A valine on a surface loop lay at the heart of this site on a bacterial heme-binding protein, and an 87-residue minibinder gathered its first and fourth helices around it. All the structures and effects described here were computed from predicted interfaces, not measured.

The target sequence: MDPLKIAKQVAELVEQEADRRGISVTFCAIDAHGNLILKHRMPGANLISIEMSERKAYTCAALPVIKTADMTLLARPGESLYTFASVAGGRYTVLGGGVPLRIDGTFVAGIGVSGGTTEQDVEIVEAAVARLGQVNR

The starting binder: SQEEDERFLDHAFNKLFDAYDEVIARAKAGESKEEILAWLDEQFTEKAFNEFKKKHGFNDIDYDKYLKFWKQLARIFRKYVAEMLDR

Modelled complex:
Amino acid sequence: MDPLKIAKQVAELVEQEADRRGISVTFCAIDAHGNLILKHRMPGANLISIEMSERKAYTCAALPVIKTADMTLLARPGESLYTFASVAGGRYTVLGGGVPLRIDGTFVAGIGVSGGTTEQDVEIVEAAVARLGQVNR
Amino acid sequence: SQEEDERFLDHAFNKLFDAYDEVIARAKAGESKEEILAWLDEQFTEKAFNEFKKKHGFNDIDYDKYLKFWKQLARIFRKYVAEMLDR
Repeated sequence: MDPLKIAKQVAELVEQEADRRGISVTFCAIDAHGNLILKHRMPGANLISIEMSERKAYTCAALPVIKTADMTLLARPGESLYTFASVAGGRYTVLGGGVPLRIDGTFVAGIGVSGGTTEQDVEIVEAAVARLGQVNR
Repeated sequence: SQEEDERFLDHAFNKLFDAYDEVIARAKAGESKEEILAWLDEQFTEKAFNEFKKKHGFNDIDYDKYLKFWKQLARIFRKYVAEMLDR
């Protein structure tokens, strides 16, 4: 399985889902070793989306059994992960839009989408992954 | 302390990684979603938390703070596992 080919396929689906919603996003895919596989910025995606898509992807490469949207509960004031964003020099994020990408149970990449609201970023990445995961049909 | 929090988180996430590998192995062996989730629930009980503390030398921690984190982590991980088993 070629991780770059898969990342390109997911990036295309992400861009279609963003277009459907009338927004521009940046997509990032990072492998199990923390190396960048692919980063695609749609025209008009804001500057912060470039960094935040990478942080979302990195978080899910480092912690490949959790989605960043679910991390928010652990990062509230008074919770164990409140200072999580400062770990690893600020490379992690608890903002939704990051998921571990798996094919047939095998981890391929942490992926991140940023550019809309947090809810939009989550919707886009989840829809893209769902479309990619259609097997045998 | 921040150092203590980081050490706890490192060990806790490693436990999640090990548990996920076991989930996959059980799924490949033909266990049902229900059987796998029952096994998973046993790995994140308060009894398991106390064994985890002993194993990794967490002798002087804020018990209530870290038990709350443990339970929250178990809940969101269980959600992820259940979702992945449906695929």

That valine, the target's Val65, met the binder's Leu16, Phe17, Tyr20, Phe77 and Tyr80. Each candidate was built on and compared with the best design so far, called the reference, and every swap was in the binder.

Upon swapping Leu9 to Ser, the complex was predicted to form less readily. Leu9, in the first helix, had rested against the target's Leu81. A small polar serine probably could not replace that greasy contact, though the candidate had no reliable modelled position to confirm it. Leu9 stayed.

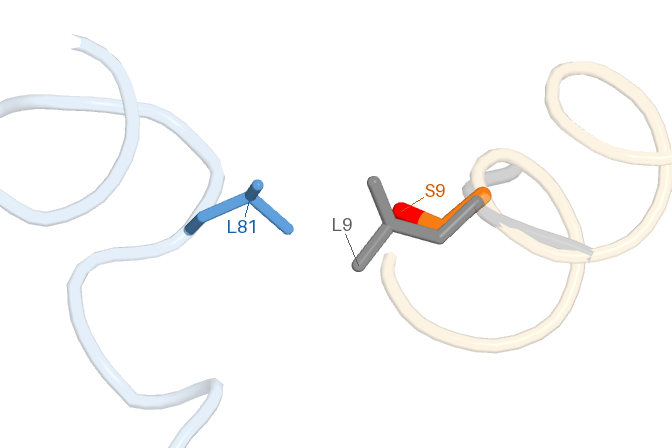
Leu9 to Ser laid onto the earlier design's pose, with the old side chain gray, the new one orange and the target's Leu81 blue. These views use one predicted model apiece and draw its polar contacts as dashes; a bond that most other predictions lack is treated as absent in the text.

Changing Gln2 to Arg and Phe13 to Leu was likely a setback. In the first helix, Gln2 had only grazed the target's Ser86, while Phe13 lay against its Leu63. Losing the aromatic ring was a plausible cause, but the swaps came together and the binder's placement was uncertain. Neither was kept.

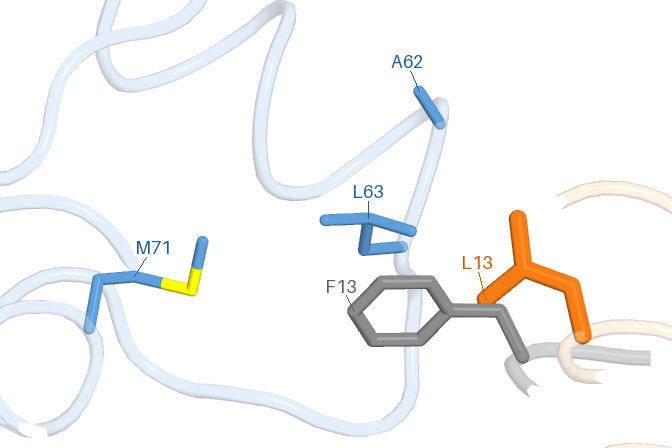
Phe13 to Leu near the target's Ala62, Leu63 and Met71.

With Gln72 to Asp in place, predicted binding was stronger than for the reference. This fourth-helix position kept its contact with the target's Leu74 and traded a hydrogen bond to Glu79 for one to Ser80. The shorter side chain may have suited that serine well enough to offset a negative charge near Glu79. Asp72 was carried forward.

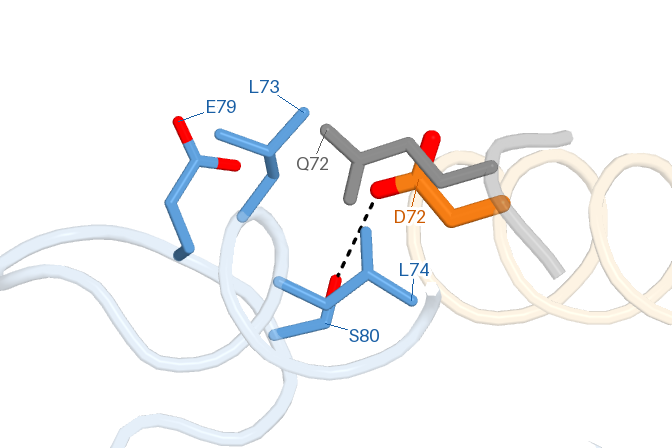
Gln72 to Asp beside the target's Leu74, Glu79 and Ser80.

Computed binding after Phe17 to Val and Ile76 to Tyr appeared reduced. Phe17 had covered the target's Leu63 and Val65, and Ile76, in the fourth helix, had fitted against its Ile66, Asp70 and Leu74. Valine might have left a gap, or tyrosine might have crowded its neighbours, but no dependable structure emerged to tell. The reference stood.

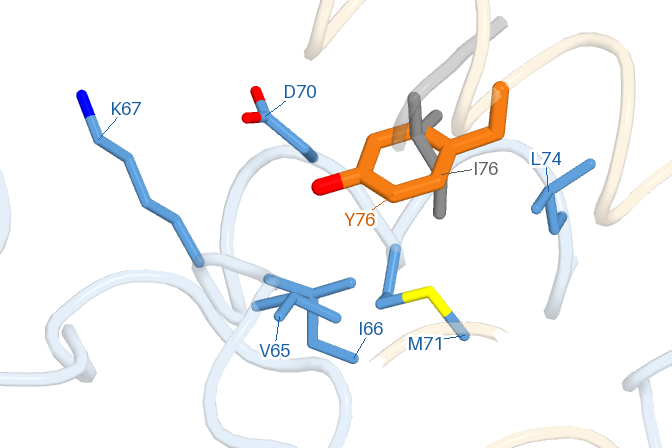
Ile76 to Tyr among the target's Ile66, Asp70 and Leu74.

Bearing Tyr20 to Gln, the binder was expected to bind far less strongly. The tyrosine had stretched from the first helix across the target's Val65 and Arg102. Glutamine seemed a poor substitute in this setting, although the candidate could not be placed firmly enough to show why. The swap was dropped.

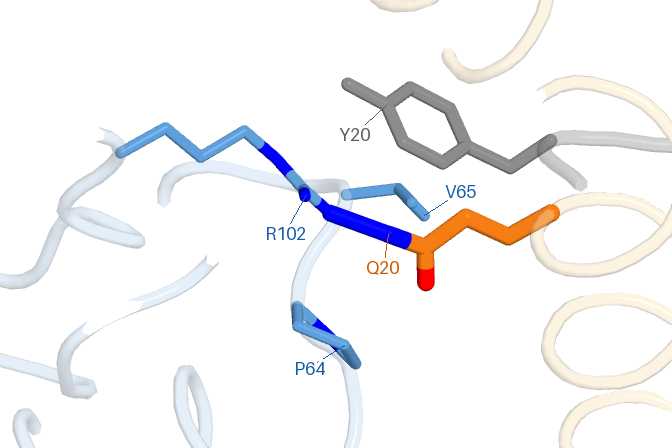
Tyr20 to Gln near the target's Pro64, Val65 and Arg102.

Upon changing Asp5 to Tyr, the modelled complex formed more readily. Asp5, early in the first helix, had no consistent partner, whereas tyrosine hydrogen-bonded to the backbone of the target's Ser80. Its longer reach probably put an idle position to work. The binder's Leu9 also shifted from the target's Leu81 to Phe84, and this candidate became the reference.

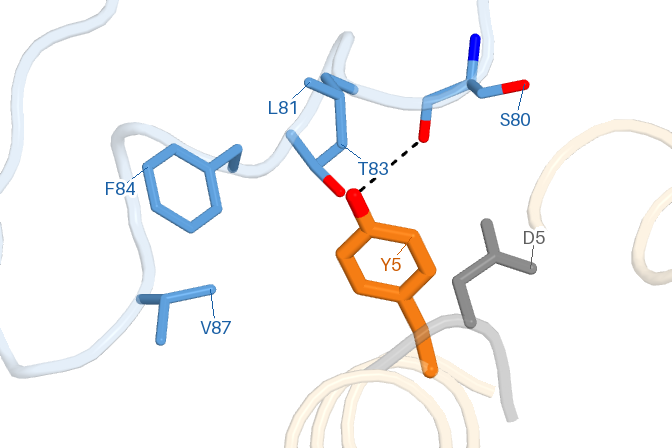
Asp5 to Tyr alongside the target's Ser80, Leu81 and Phe84.

Pairing Leu16 to Met with Tyr20 to Asn was likely an improvement in predicted binding. Both first-helix positions still touched the target's Val65, though position 20 let go of Arg102. Elsewhere, the binder's Ile24 reached the target's Gly105, and Phe13 exchanged the target's Ile66 for Phe84. A ring at position 20 was thus dispensable here, but the contacts did not explain why this pair fared so differently from glutamine alone. Both swaps were kept, with neither separable for credit.

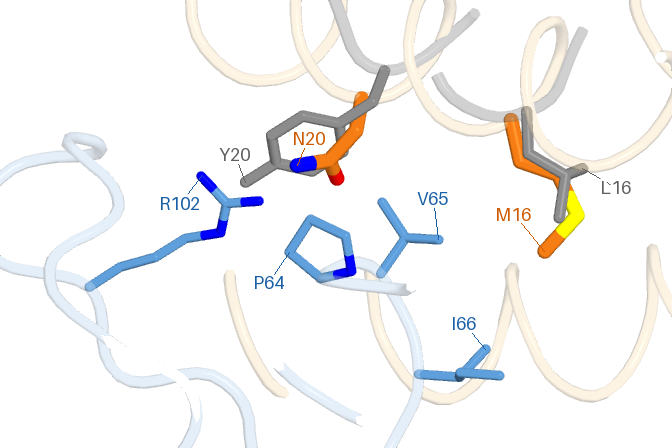
Leu16 to Met and Tyr20 to Asn around the target's Val65 and Arg102.

With Phe13 to Ser and Glu83 to Met in place, computed binding was far weaker. Phe13 had nestled against the target's Leu63 and Phe84, while Glu83, in the fourth helix, formed a salt bridge with its Lys67. Removing the hydrophobic ring, the charge pair or both could have been responsible, and the resulting arrangement was too uncertain to read. Both swaps were discarded.

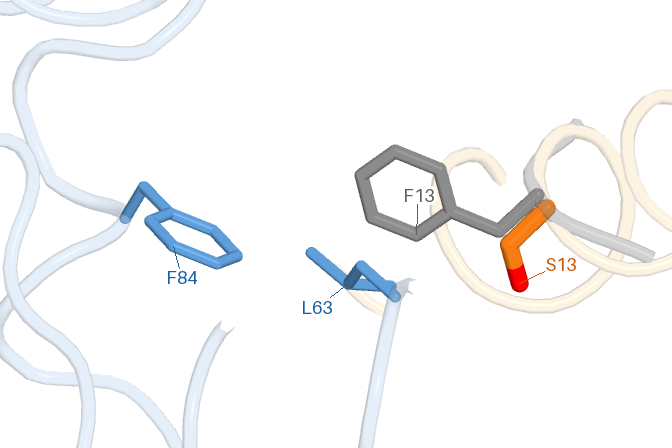
Phe13 to Ser laid onto the earlier design's pose, beside the target's Leu63 and Phe84.

After Phe69 to Leu, modelled binding appeared improved. This fourth-helix residue stayed against the target's Ser80 and added a backbone hydrogen bond to it, suggesting that a smaller hydrophobic side chain let the main chain settle more favorably. The binder's Phe13 also moved from the target's Phe84 to Val65. Leu69 joined the reference.

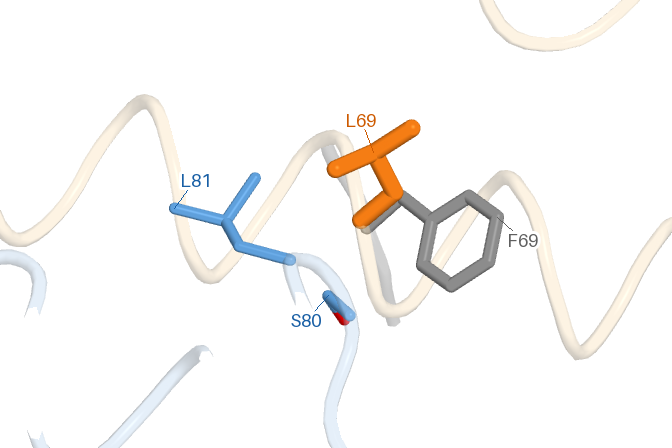
Phe69 to Leu next to the target's Ser80 and Leu81.

Carrying Tyr80 to Asp, the binder was predicted to hold the target much less strongly. From the fourth helix, Tyr80 had spanned the target's Val65, Ile66, Lys67 and Pro100 and hydrogen-bonded to Arg102. Aspartate retained only Lys67 from that group, bonding to its backbone, and brought a negative charge near the target's Asp70. Lost packing and repulsion probably both hurt, and Tyr80 remained.

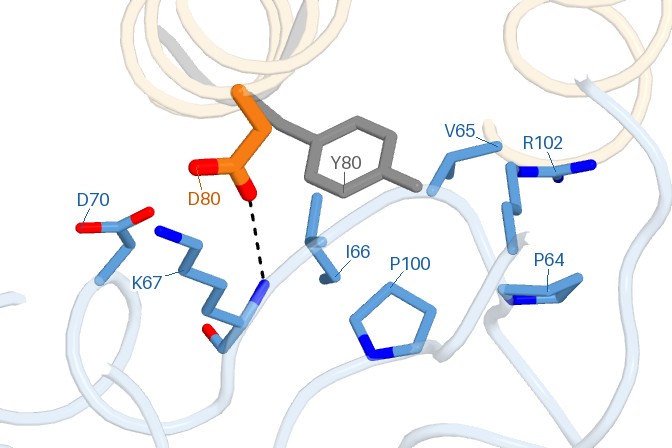
Tyr80 to Asp among the target's Val65, Lys67, Asp70, Pro100 and Arg102.

Upon swapping Tyr5 to Leu and Met16 to Thr, the complex was expected to form far less readily. Leucine, lacking a hydroxyl, lost the bond to the target's Ser80 backbone and merely brushed Thr83. The short threonine scarcely reached the target's Val65. Both positions had loosened, so the blame could not be divided, and the reference was unchanged.

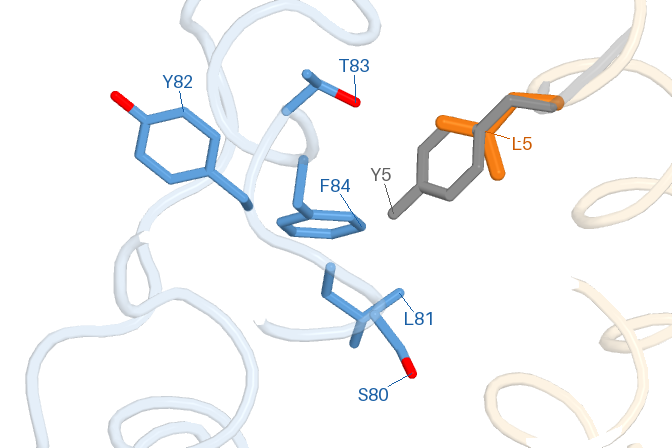
Tyr5 to Leu near the target's Ser80, Thr83 and Phe84.

Phe13 to Met together with Arg75 to Ile was a predicted setback. In the reference, Phe13 touched the target's Leu63, Val65 and Ile66, but methionine held only Leu63. Arg75, in the fourth helix, had just skimmed the target's Leu74, and isoleucine found no lasting partner. The shrunken footprint at position 13 seemed the likelier cause, though it was not isolated. Neither swap survived.

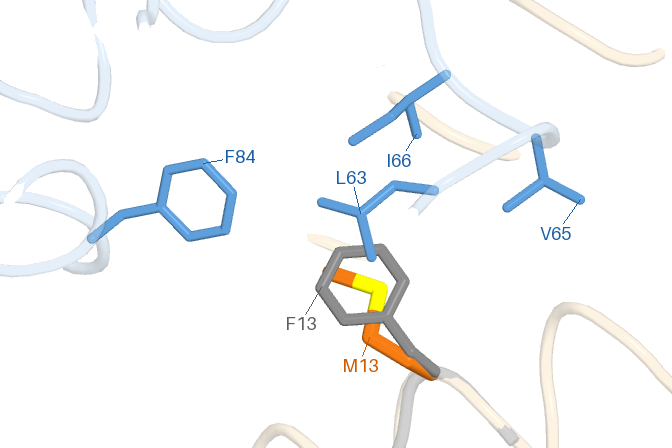
Phe13 to Met facing the target's Leu63, Val65 and Ile66.

With Phe13 to Val alone, modelled binding was weaker than for the reference. Valine likewise kept the target's Leu63 and lost Val65 and Ile66. This single swap suggested that being hydrophobic was not enough, and that the ring's breadth let it bridge the loop. Phe13 was retained.

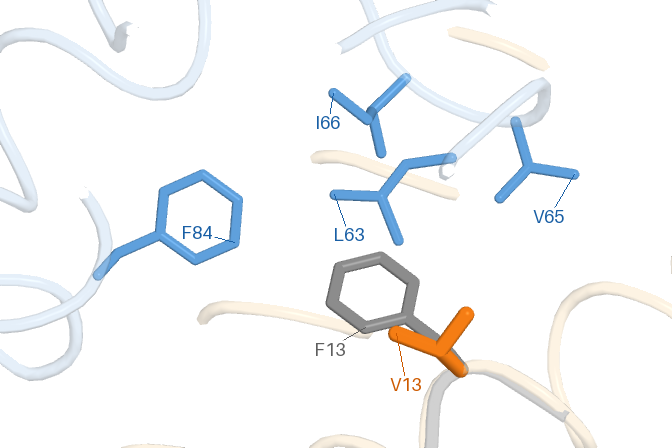
Phe13 to Val facing the target's Leu63, Val65 and Ile66.

Predicted binding after Glu83 to Trp and Arg87 to Gln looked improved. Glu83 had paired with the target's Lys67 but sat near the like-charged Asp70. Tryptophan instead spread over the target's Lys67, Val99, Glu126 and Val129. At the binder's tail, Arg87 had paired with the target's Glu126 while lying near positive Lys67, and glutamine now leaned on Val129. Broader packing and less repulsion apparently outweighed the lost salt bridges, and the swaps entered the reference together.

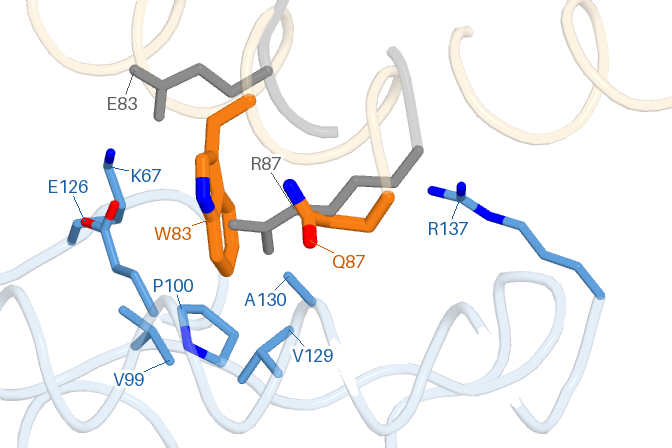
Glu83 to Trp and Arg87 to Gln by the target's Lys67, Val99, Glu126 and Val129.

Bearing Ile76 to Asn, the binder was computed to bind less strongly. Asparagine hydrogen-bonded to the backbone of the target's Asp70 but gave up isoleucine's contacts with Ile66 and Leu74. The binder's Met16 also slipped off the target's Val65. The new polar bond seemingly could not repay the lost hydrophobic packing, and Ile76 stayed.

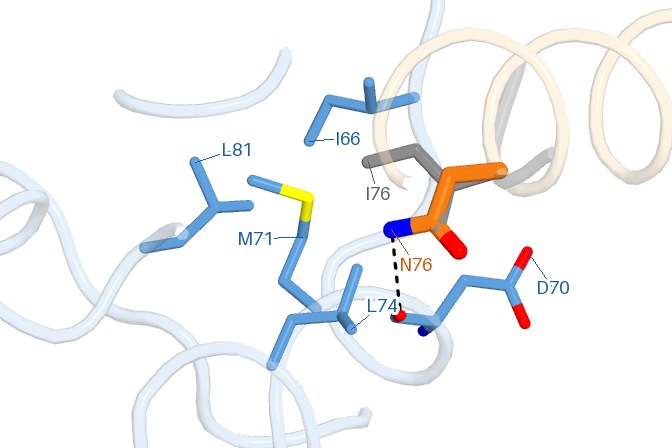
Ile76 to Asn between the target's Ile66, Asp70 and Leu74.

Upon trimming Ile76 to Ala, the predicted complex formed less readily. Alanine's methyl group hardly reached the target's Ile66, Asp70 and Leu74, and the binder's Lys79 lost its salt bridge to that aspartate. The position appeared to need enough nonpolar bulk to fill the space, and the reference kept its isoleucine.

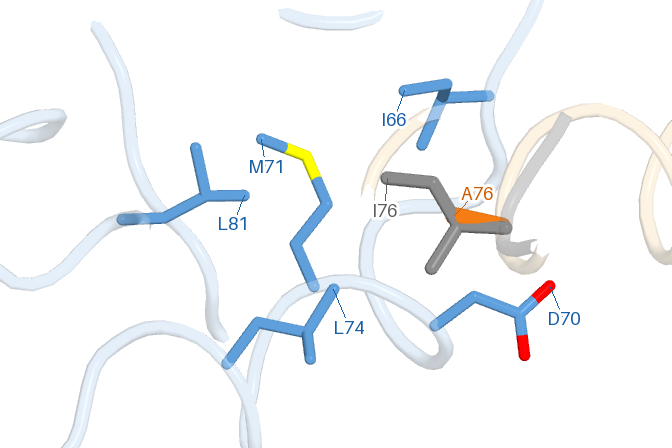
Ile76 to Ala between the target's Ile66, Asp70 and Leu74.

The best design overall was the candidate that brought in Trp83 and Gln87, which also carried Tyr5, Met16, Asn20, Leu69 and Asp72. It ranked far above the start, with a confidently predicted interface.

Its sequence: SQEEYERFLDHAFNKMFDANDEVIARAKAGESKEEILAWLDEQFTEKAFNEFKKKHGFNDIDYDKYLKLWKDLARIFRKYVAWMLDQ

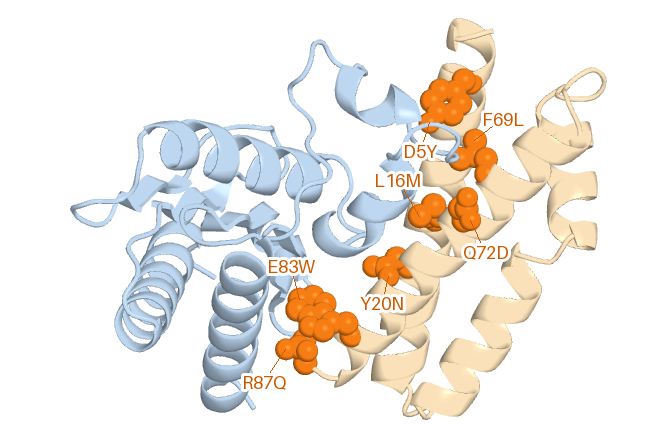
The whole final complex, with the target pale blue, the binder pale orange and side chains that differ from the start as orange spheres.

The predictions favored broad hydrophobic cover for the target's loop from Leu63 to Ile66. On the binder, that meant an aromatic ring at position 13, isoleucine at 76 and a tyrosine at 80 that also bonded to the target's Arg102, supported by Met16, Phe17 and Phe77. Around the target's Ser80, they favored hydrogen bonds, from a long tyrosine at binder position 5, a short aspartate at 72 and the backbone of a leucine at 69. Toward the target's Val99 and Val129, they preferred a large aromatic at binder position 83, paired with a neutral residue at 87, to the original charges.

They disfavored smaller or more polar replacements at binder positions 9, 13 and 76, and especially an acid at 80 near the target's Asp70. Binder position 20 called for caution, since glutamine alone ranked far lower while asparagine ranked higher in the company of Met16.